The starting design is a 64-residue minibinder set against a lipid/polyisoprenoid-binding YceI-like domain-containing protein from a Marinimicrobia bacterium.

Target sequence: MKRLFLYIITVASILVSQDNKLEDYHITLKLHENLINDFFANMGDIEGKGKATIASYKWKLIKPRIDIEEDTILFSSKIKLSVGELKTHKDVRGWVSAHYNQETNKIQLKIEEAKVILDIDLFGNNVVLTELDIAHYFSKSFNLNGPNPMSEHIEFNLPNGEVRQIKVATNQSYMLLEKDAIIIKTALDFKE

Starting design: MEEIAEAMMKIFAKLVEQHPDADIEMTLPFPDGGKISMKYDPDNPEPPEVIIEKFKERYKEYLQ

The predicted pose of the binder on its target:
Amino acid sequence: MKRLFLYIITVASILVSQDNKLEDYHITLKLHENLINDFFANMGDIEGKGKATIASYKWKLIKPRIDIEEDTILFSSKIKLSVGELKTHKDVRGWVSAHYNQETNKIQLKIEEAKVILDIDLFGNNVVLTELDIAHYFSKSFNLNGPNPMSEHIEFNLPNGEVRQIKVATNQSYMLLEKDAIIIKTALDFKE
Amino acid sequence: MEEIAEAMMKIFAKLVEQHPDADIEMTLPFPDGGKISMKYDPDNPEPPEVIIEKFKERYKEYLQ
Repeated sequence: MKRLFLYIITVASILVSQDNKLEDYHITLKLHENLINDFFANMGDIEGKGKATIASYKWKLIKPRIDIEEDTILFSSKIKLSVGELKTHKDVRGWVSAHYNQETNKIQLKIEEAKVILDIDLFGNNVVLTELDIAHYFSKSFNLNGPNPMSEHIEFNLPNGEVRQIKVATNQSYMLLEKDAIIIKTALDFKE
Repeated sequence: MEEIAEAMMKIFAKLVEQHPDADIEMTLPFPDGGKISMKYDPDNPEPPEVIIEKFKERYKEYLQ
């Protein structure tokens, strides 16, 4: 008696939940920023060279990272700058856009801007070599997968002997940011 | 009701397979406002089968 009653109420509650809301999300996927930063660590060297009026120079990123906050993603790195035997370090900071594409089920991360002035001190004078935008060296977006579309079919018997079929499937998802993580929320759809 | 829970268990197992490095939670709500969940922690990973069995036990207790 209790199990059958609770079964009927639970099925109805699930069906009513689908009618009421886009906000009734049954699946939470949390992607910690360490996953993304480990990927940066394994990309290999990001480096370049150039020629200013008085000197050729080389630069290399050191420990590029992202930092995910509640409404923004920050980029940071150190840059090793070399001009001949002169070596110095700069800090670069920037920002990262994140977009969840429902159609491809991809989270796209793109460094939008990360500018730094490459300069050196020569004989007590500061000499600007260039302004570098690190975003240009990450021209492709960085993609993460959302949960793949999935479905299951169920059958159940009502007390009157009637048999019902329900398809349980993943439906729409949305993305939000939390401290240290990207969150994907996915709804389950329950359809006869 | 076992059929709905079993469908969710199958989806949960697939989610863990797809995203073994993510925190994953699936929640089954009840009409009284109660909830039971399956949770996968990538920092202390359990086989999905273990998590599913714990969920089945919670589900049975809830129905009593």

The binder's first strand pairs with a target strand, with D23, E25 and T27 making backbone hydrogen bonds to target K30, T28 and H26. Its first helix lies alongside, packing I4, M8, I11 and L15 against a largely hydrophobic surface that includes target I27, M150, I154 and L188. All structures and outcomes described here are computed predictions of the interface, not measurements. Every edit is a binder substitution, and each variant is built on and compared with the reference, the best design so far.

The first variant combines I4M and H19I. Helix residue I4 packs against target I14 and I154, while H19, in the following loop, touches target L29 and N145 and hydrogen-bonds to the G146 backbone. The modelled interaction gets weaker. M4 trades target I14 for F190, and I19 touches only target P147. Isoleucine cannot replace the histidine's hydrogen bond, a plausible cost, although I4M may contribute.

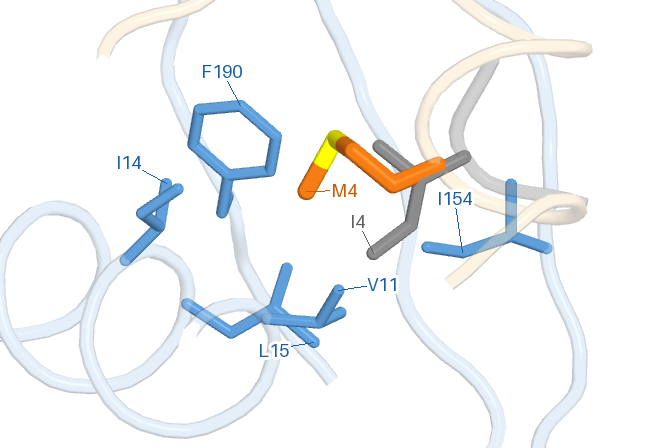
I4M near target I14, I154 and F190, with the old side chain gray, the new one orange and target residues blue. In every panel, a dashed line is a polar contact in that particular model; a bond that most other predictions lack is treated as absent in the text.

Q18P and A22G come next. Q18, at the end of the helix, hydrogen-bonds to the backbone of target N148, and loop residue A22 rests on target L29. The predicted interaction is far weaker, and no reliable pose emerges. Proline may distort the helix end and glycine may loosen the loop, but the two effects cannot be separated.

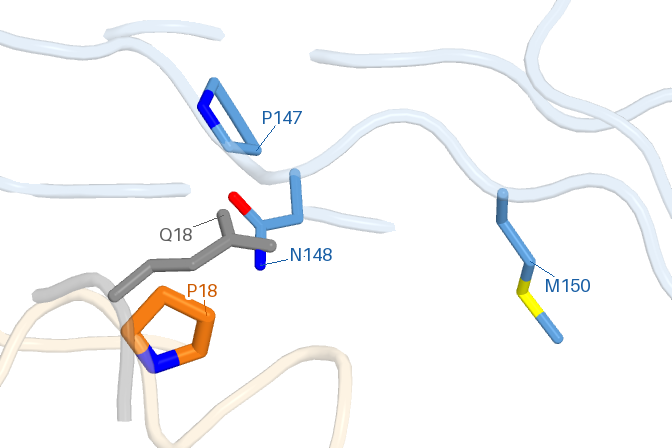
Q18P beside target P147, N148 and M150.

L15R is paired with L28F. L15 sits against target I27 and M150, whereas L28, in the first strand, has no consistent target contact. This variant weakens the modelled interaction greatly and leaves the binder's placement uncertain. Forcing a charged arginine into a hydrophobic patch is the likelier cause, though the bulkier F28 could also disturb the binder's fold.

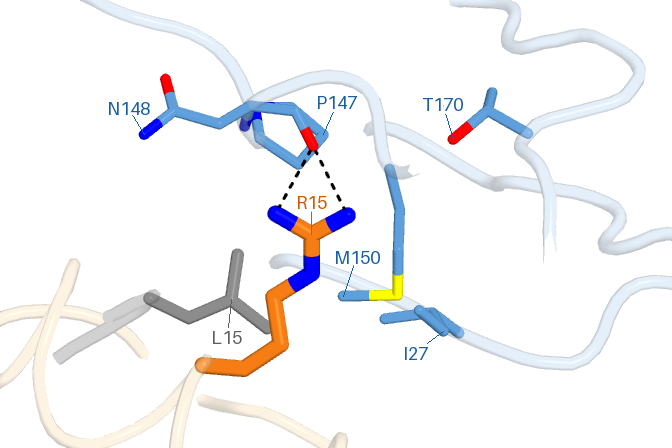
L15R with target I27, P147, N148, M150 and T170.

In the variant with E2R and D23R, helix residue E2 starts without a lasting contact, and D23 pairs with and packs against target K30. The modelled interaction is essentially unchanged. R2 stays free, and R23 keeps both contacts with target K30. Strand pairing uses backbone atoms, which probably explains why it survives a charge reversal.

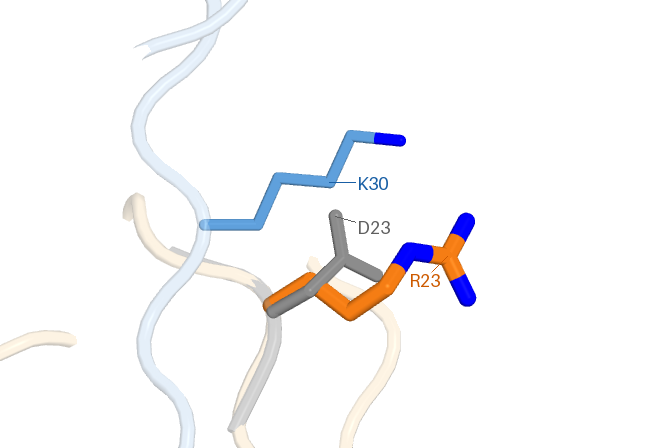
D23R next to target K30.

Three edits are then made together: E6M, K14A and E25D. In the helix, E6 has no regular partner, while K14 touches target M150 and forms a salt bridge with E152. E25 pairs with target T28. The modelled interaction gets stronger, and all three edits are carried forward. M6 makes no steady contact, A14 only grazes target M150, and D25 keeps the pairing. Binder I4 and M8 now reach target Y25, and I4 also reaches F190. Better seating of the helix may outweigh the lost salt bridge, but no single edit can be credited.

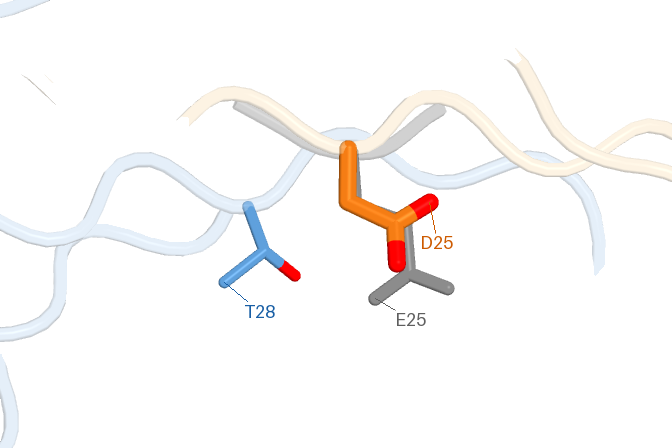
E25D opposite target T28.

A22S and M26F alter a loop residue that now just brushes target K30 and L31 and a strand residue that packs on target I27. A large weakening of the modelled interaction follows. S22 touches target L29, and F26 adds target L188, but the helix loses its recently gained contacts with target Y25 and F190. In this pose, the ring may compete with binder M8 for space near target L188.

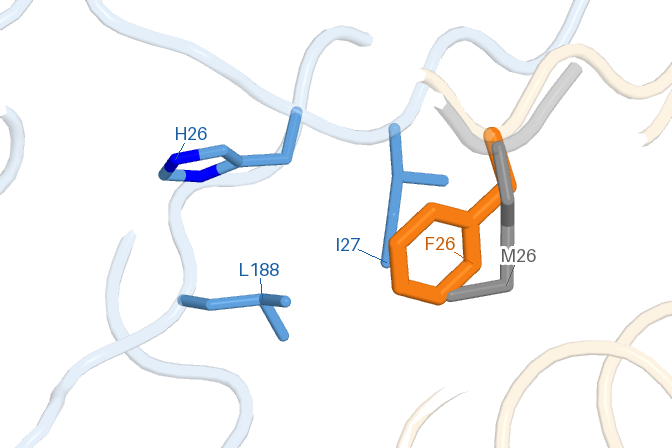
M26F with target H26, I27 and L188.

Another variant joins A22S to M8S, in the helix, where methionine packs against target Y25 and L188. The predicted interaction becomes much weaker. S8 holds no steady contact, and S22 brushes the same residues as alanine did. Serine is probably too short and polar to fill the methionine's place, though A22S may share the cost.

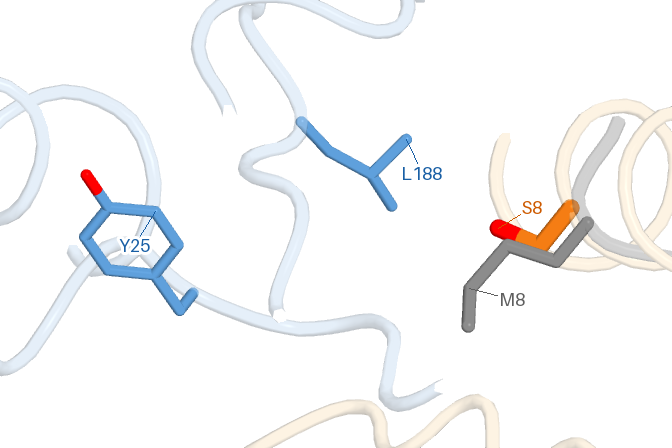
M8S near target Y25 and L188.

P31A and Q64L change a loop proline that packs against target L6, I9 and T10 and the binder's terminal residue, which skims target K2. The modelled interaction weakens sharply. A31 retains only target I9, L64 makes only glancing contacts, and binder Y62 loses a backbone hydrogen bond to target K2. The proline ring may supply both packing surface and loop rigidity that alanine lacks.

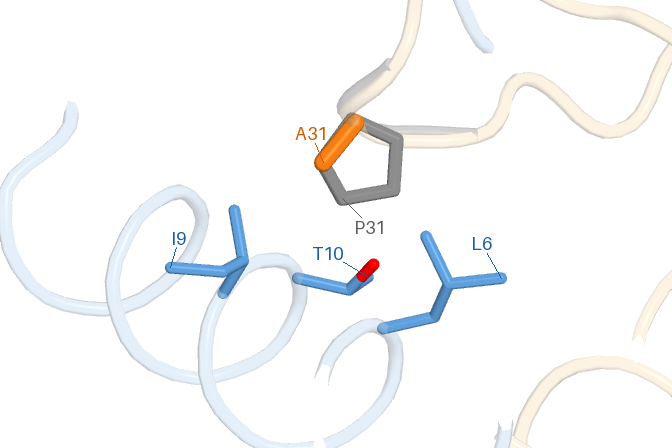
P31A against target L6, I9 and T10.

M1F, I11L and L15F are tested together. Beforehand, M1 touches target T10, I11 touches target M150, and L15 lies against target I27, P147 and M150. The result is a far weaker modelled interaction. F1 keeps its contact, L11 adds target S151 and E152, and F15 adds target L29 and T170. However, binder M8 loses target L188 and binder H19 loses target N145, suggesting that the reshaped helix face pushes its neighbours out of position.

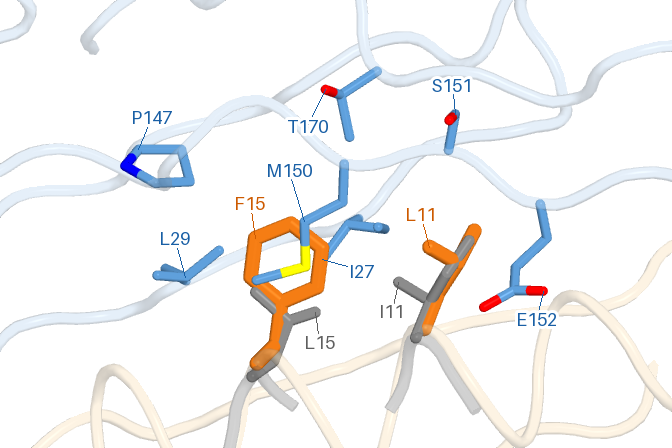
L15F and I11L among target I27, L29, P147, M150, S151, E152 and T170.

L15I edits the same leucine, still against target I27, P147 and M150, and comes with D25K at the position paired with target T28. The modelled interaction gets much weaker. Both new residues keep their predecessors' partners, so these contacts do not explain the loss. The helix does lose its hold on target Y25 and F190, perhaps because isoleucine, branching closer to the backbone, seats it differently.

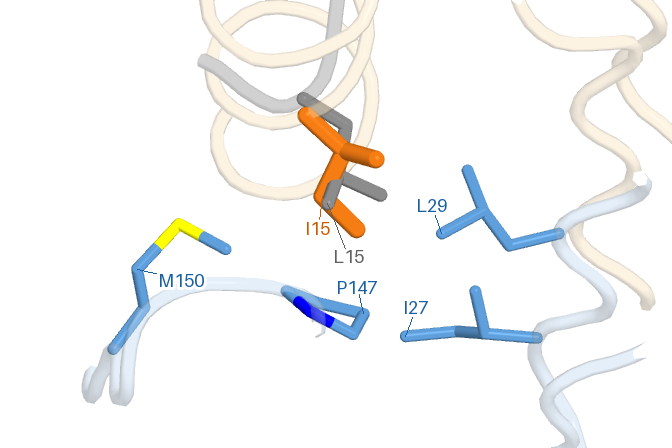
L15I with target I27, L29, P147 and M150.

E2R returns alongside M8Y. E2 has no stable partner, and M8 packs on target Y25 and L188. Predicted binding stays about level. R2 remains free, while Y8 hydrogen-bonds to target H26 and packs against it, L188 and F190. Binder I4 meanwhile loses target I14, Y25 and F190 and regains I154, so gains and losses may cancel. Position 8 appears to accept a large aromatic side chain.

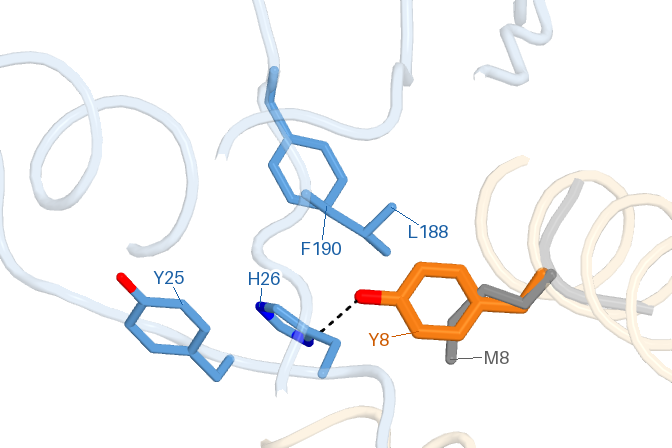
M8Y among target Y25, H26, L188 and F190.

The next variant carries I4K and K39I. I4 packs against target I14, Y25 and F190, and K39, in the second strand, has no regular target contact. The modelled interaction grows stronger, and both edits enter the reference. The binder shifts, with K4 touching only target F190 and I39 still making no steady contact. Binder E3 leaves target I154 to pack on F156 and form a salt bridge with R164, although it also nears the like-charged E192. Lysine may favor this placement by offering a hydrocarbon stem with a tip that tolerates water. Isoleucine suits a strand and could help indirectly.

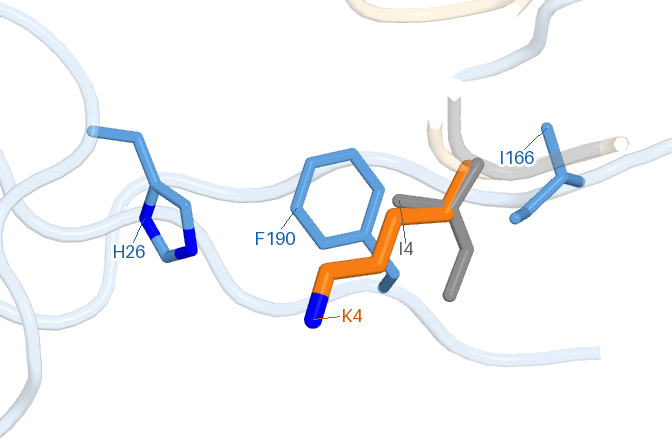
I4K with target H26, I166 and F190, the old binder overlaid on the new pose.

E3L, D25K and M26F follow. E3 touches target F156 and bridges to R164 near E192, D25 pairs with target T28, and M26 rests on target I27. The modelled interaction neither strengthens nor weakens appreciably. L3 packs against target F156, R164, I166 and E192, so hydrophobic contact and relief of repulsion may offset the lost salt bridge. K25 keeps the pairing. F26 adds target H26 and L188, but binder M8 loses target H26.

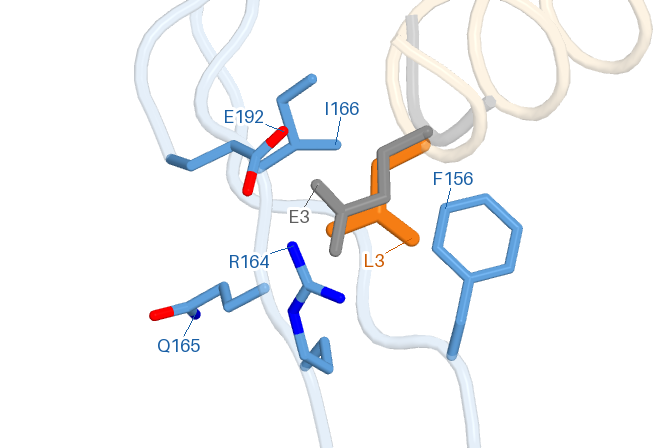
E3L among target F156, R164, Q165, I166 and E192.

A14R, M26F and R58E form another variant. Neither A14 nor R58, in the second helix, contacts the target consistently, and M26 touches target I27. There is little change in the modelled interaction. R14 restores a salt bridge to target E152, possibly too exposed to add much, and E58 stays unengaged. F26 again gains target H26 and L188 as binder M8 loses target H26.

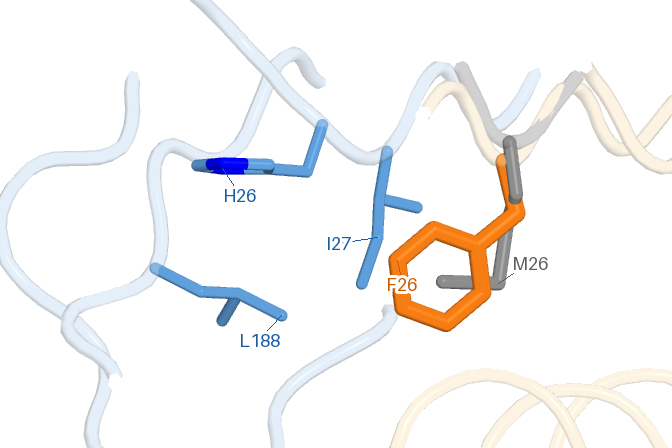
M26F beside target H26, I27 and L188.

A22S is combined with D25K, at positions that respectively pack on target L29 and pair with target T28. The modelled interaction holds steady. S22 lightly touches target L29, K30, L31 and L35, and K25 preserves the backbone hydrogen bond. Both edits appeared in much weaker variants earlier, so those losses probably depended on the accompanying edits or the earlier pose.

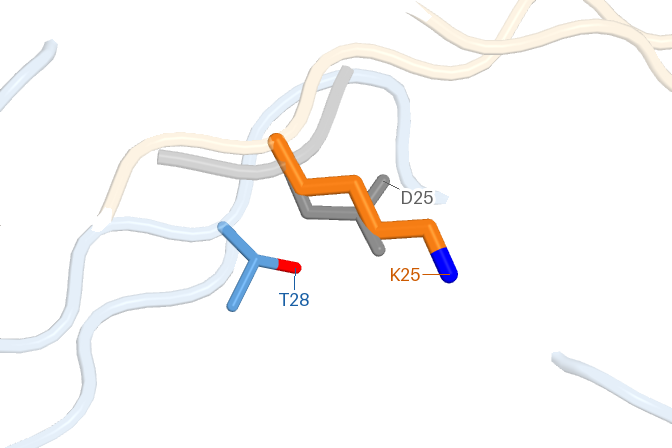
D25K facing target T28.

K4Y and M26L replace the lysine on target F190 and the methionine on target I27. The modelled interaction gets weaker. L26 keeps its contact and Y4 adds target I154, but the pose shifts. Binder E3 gives up target F156 and R164 for a backbone hydrogen bond to the like-charged target E155. The tyrosine ring may be steering the helix into a less favorable position, although M26L is not tested alone.

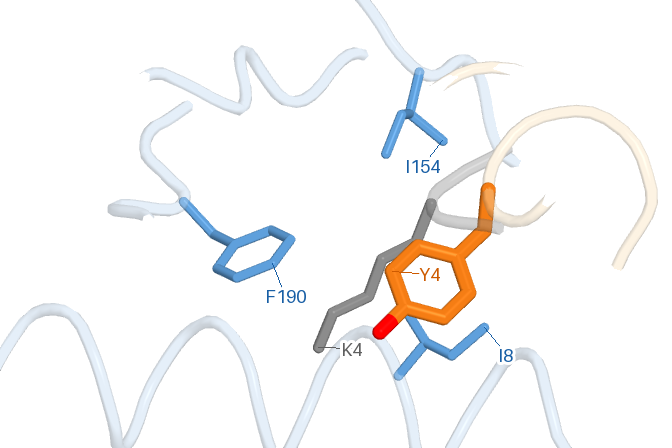
K4Y with target I8, I154 and F190, the old binder overlaid on the new pose.

K10V is tried with M26F. Helix residue K10 packs on target I154 and hydrogen-bonds to the E155 backbone, and M26 contacts target I27. The predicted interaction remains comparable. V10 keeps the packing without the hydrogen bond, binder Q18 gains a hydrogen bond to target N148, and F26 repeats its exchange with binder M8 at target H26. The lysine's bond seems dispensable in this combination.

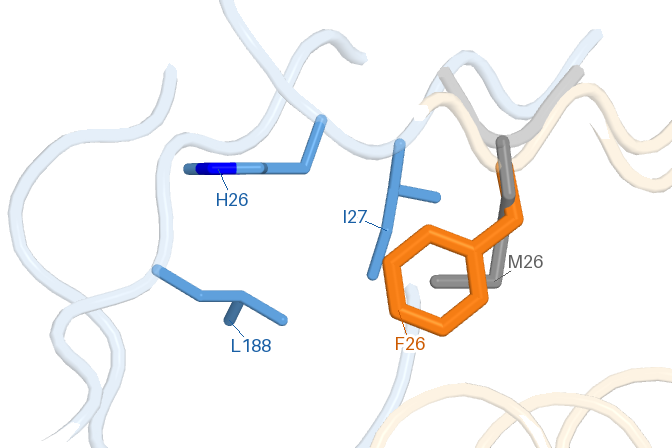
M26F close to target H26, I27 and L188.

I11W, I24W and K35Y introduce aromatic rings. I11 packs against target I154 and V168, I24 in the first strand grazes target T28 and L29, and K35 in the second has no steady contact. The modelled interaction weakens. In a shifted pose, W11 lies on target M150 and E152, W24 packs on target I27, L29 and P147, and Y35 skims target S13. Binder H19 loses target N145 and its bond to G146, which binder Q18 takes over. The tryptophans may be too bulky to preserve the previous fit.

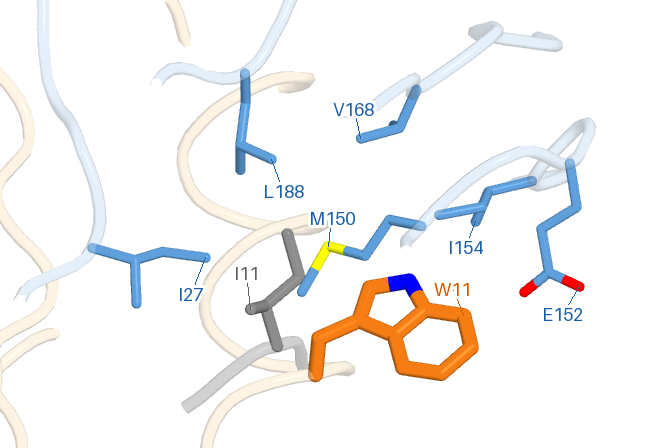
I11W with target I27, M150, E152, I154, V168 and L188.

The best design overall is the reference established by I4K and K39I, which also carries E6M, K14A and E25D. Its modelled interaction is much stronger than that of the starting design, and its interface is predicted with confidence.

Final design: MEEKAMAMMKIFAALVEQHPDADIDMTLPFPDGGKISMIYDPDNPEPPEVIIEKFKERYKEYLQ

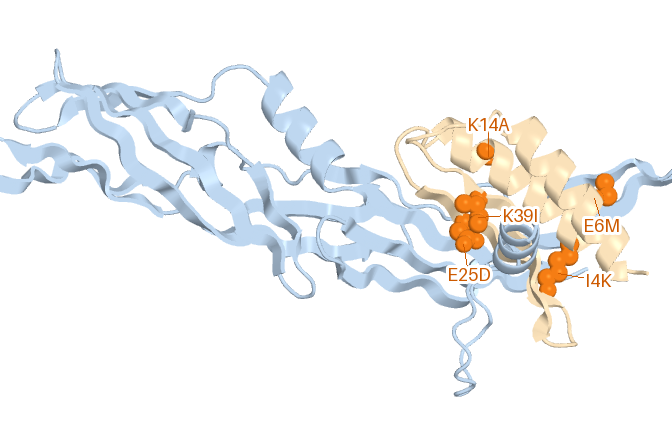
The final complex, with the target pale blue, the binder pale orange and side chains that differ from the start as orange spheres.

For this target, the predictions favor a strand paired edge to edge, with a closely fitted helix beside it. Binder positions 23, 25 and 27 supply backbone hydrogen bonds to target K30, T28 and H26, and the first two can accept either charge. Position 26 covers target I27 with methionine or, in the final pose, phenylalanine.

Along the helix, the predictions favor a sizeable, mostly nonpolar residue at position 8 against target H26 and F190, isoleucine at 11 against target I154 and V168, and leucine at 15 against target I27 and P147. The best design also places lysine at 4 on target F190 and methionine at 6 on target F156. Glutamate or leucine serves at 3 near target R164, and histidine at 19 secures the loop to the target G146 backbone. A salt bridge from position 14 appears optional.

The edits to avoid, judged from combinations rather than singly, are those that shrink position 8, replace leucine 15 or histidine 19, crowd positions 11 and 24, or put proline at 18 and glycine at 22. Proline 31 is also worth keeping, at least in the earlier pose. Extra contacts alone do not improve predicted binding, and they often come at the expense of the helix's existing fit.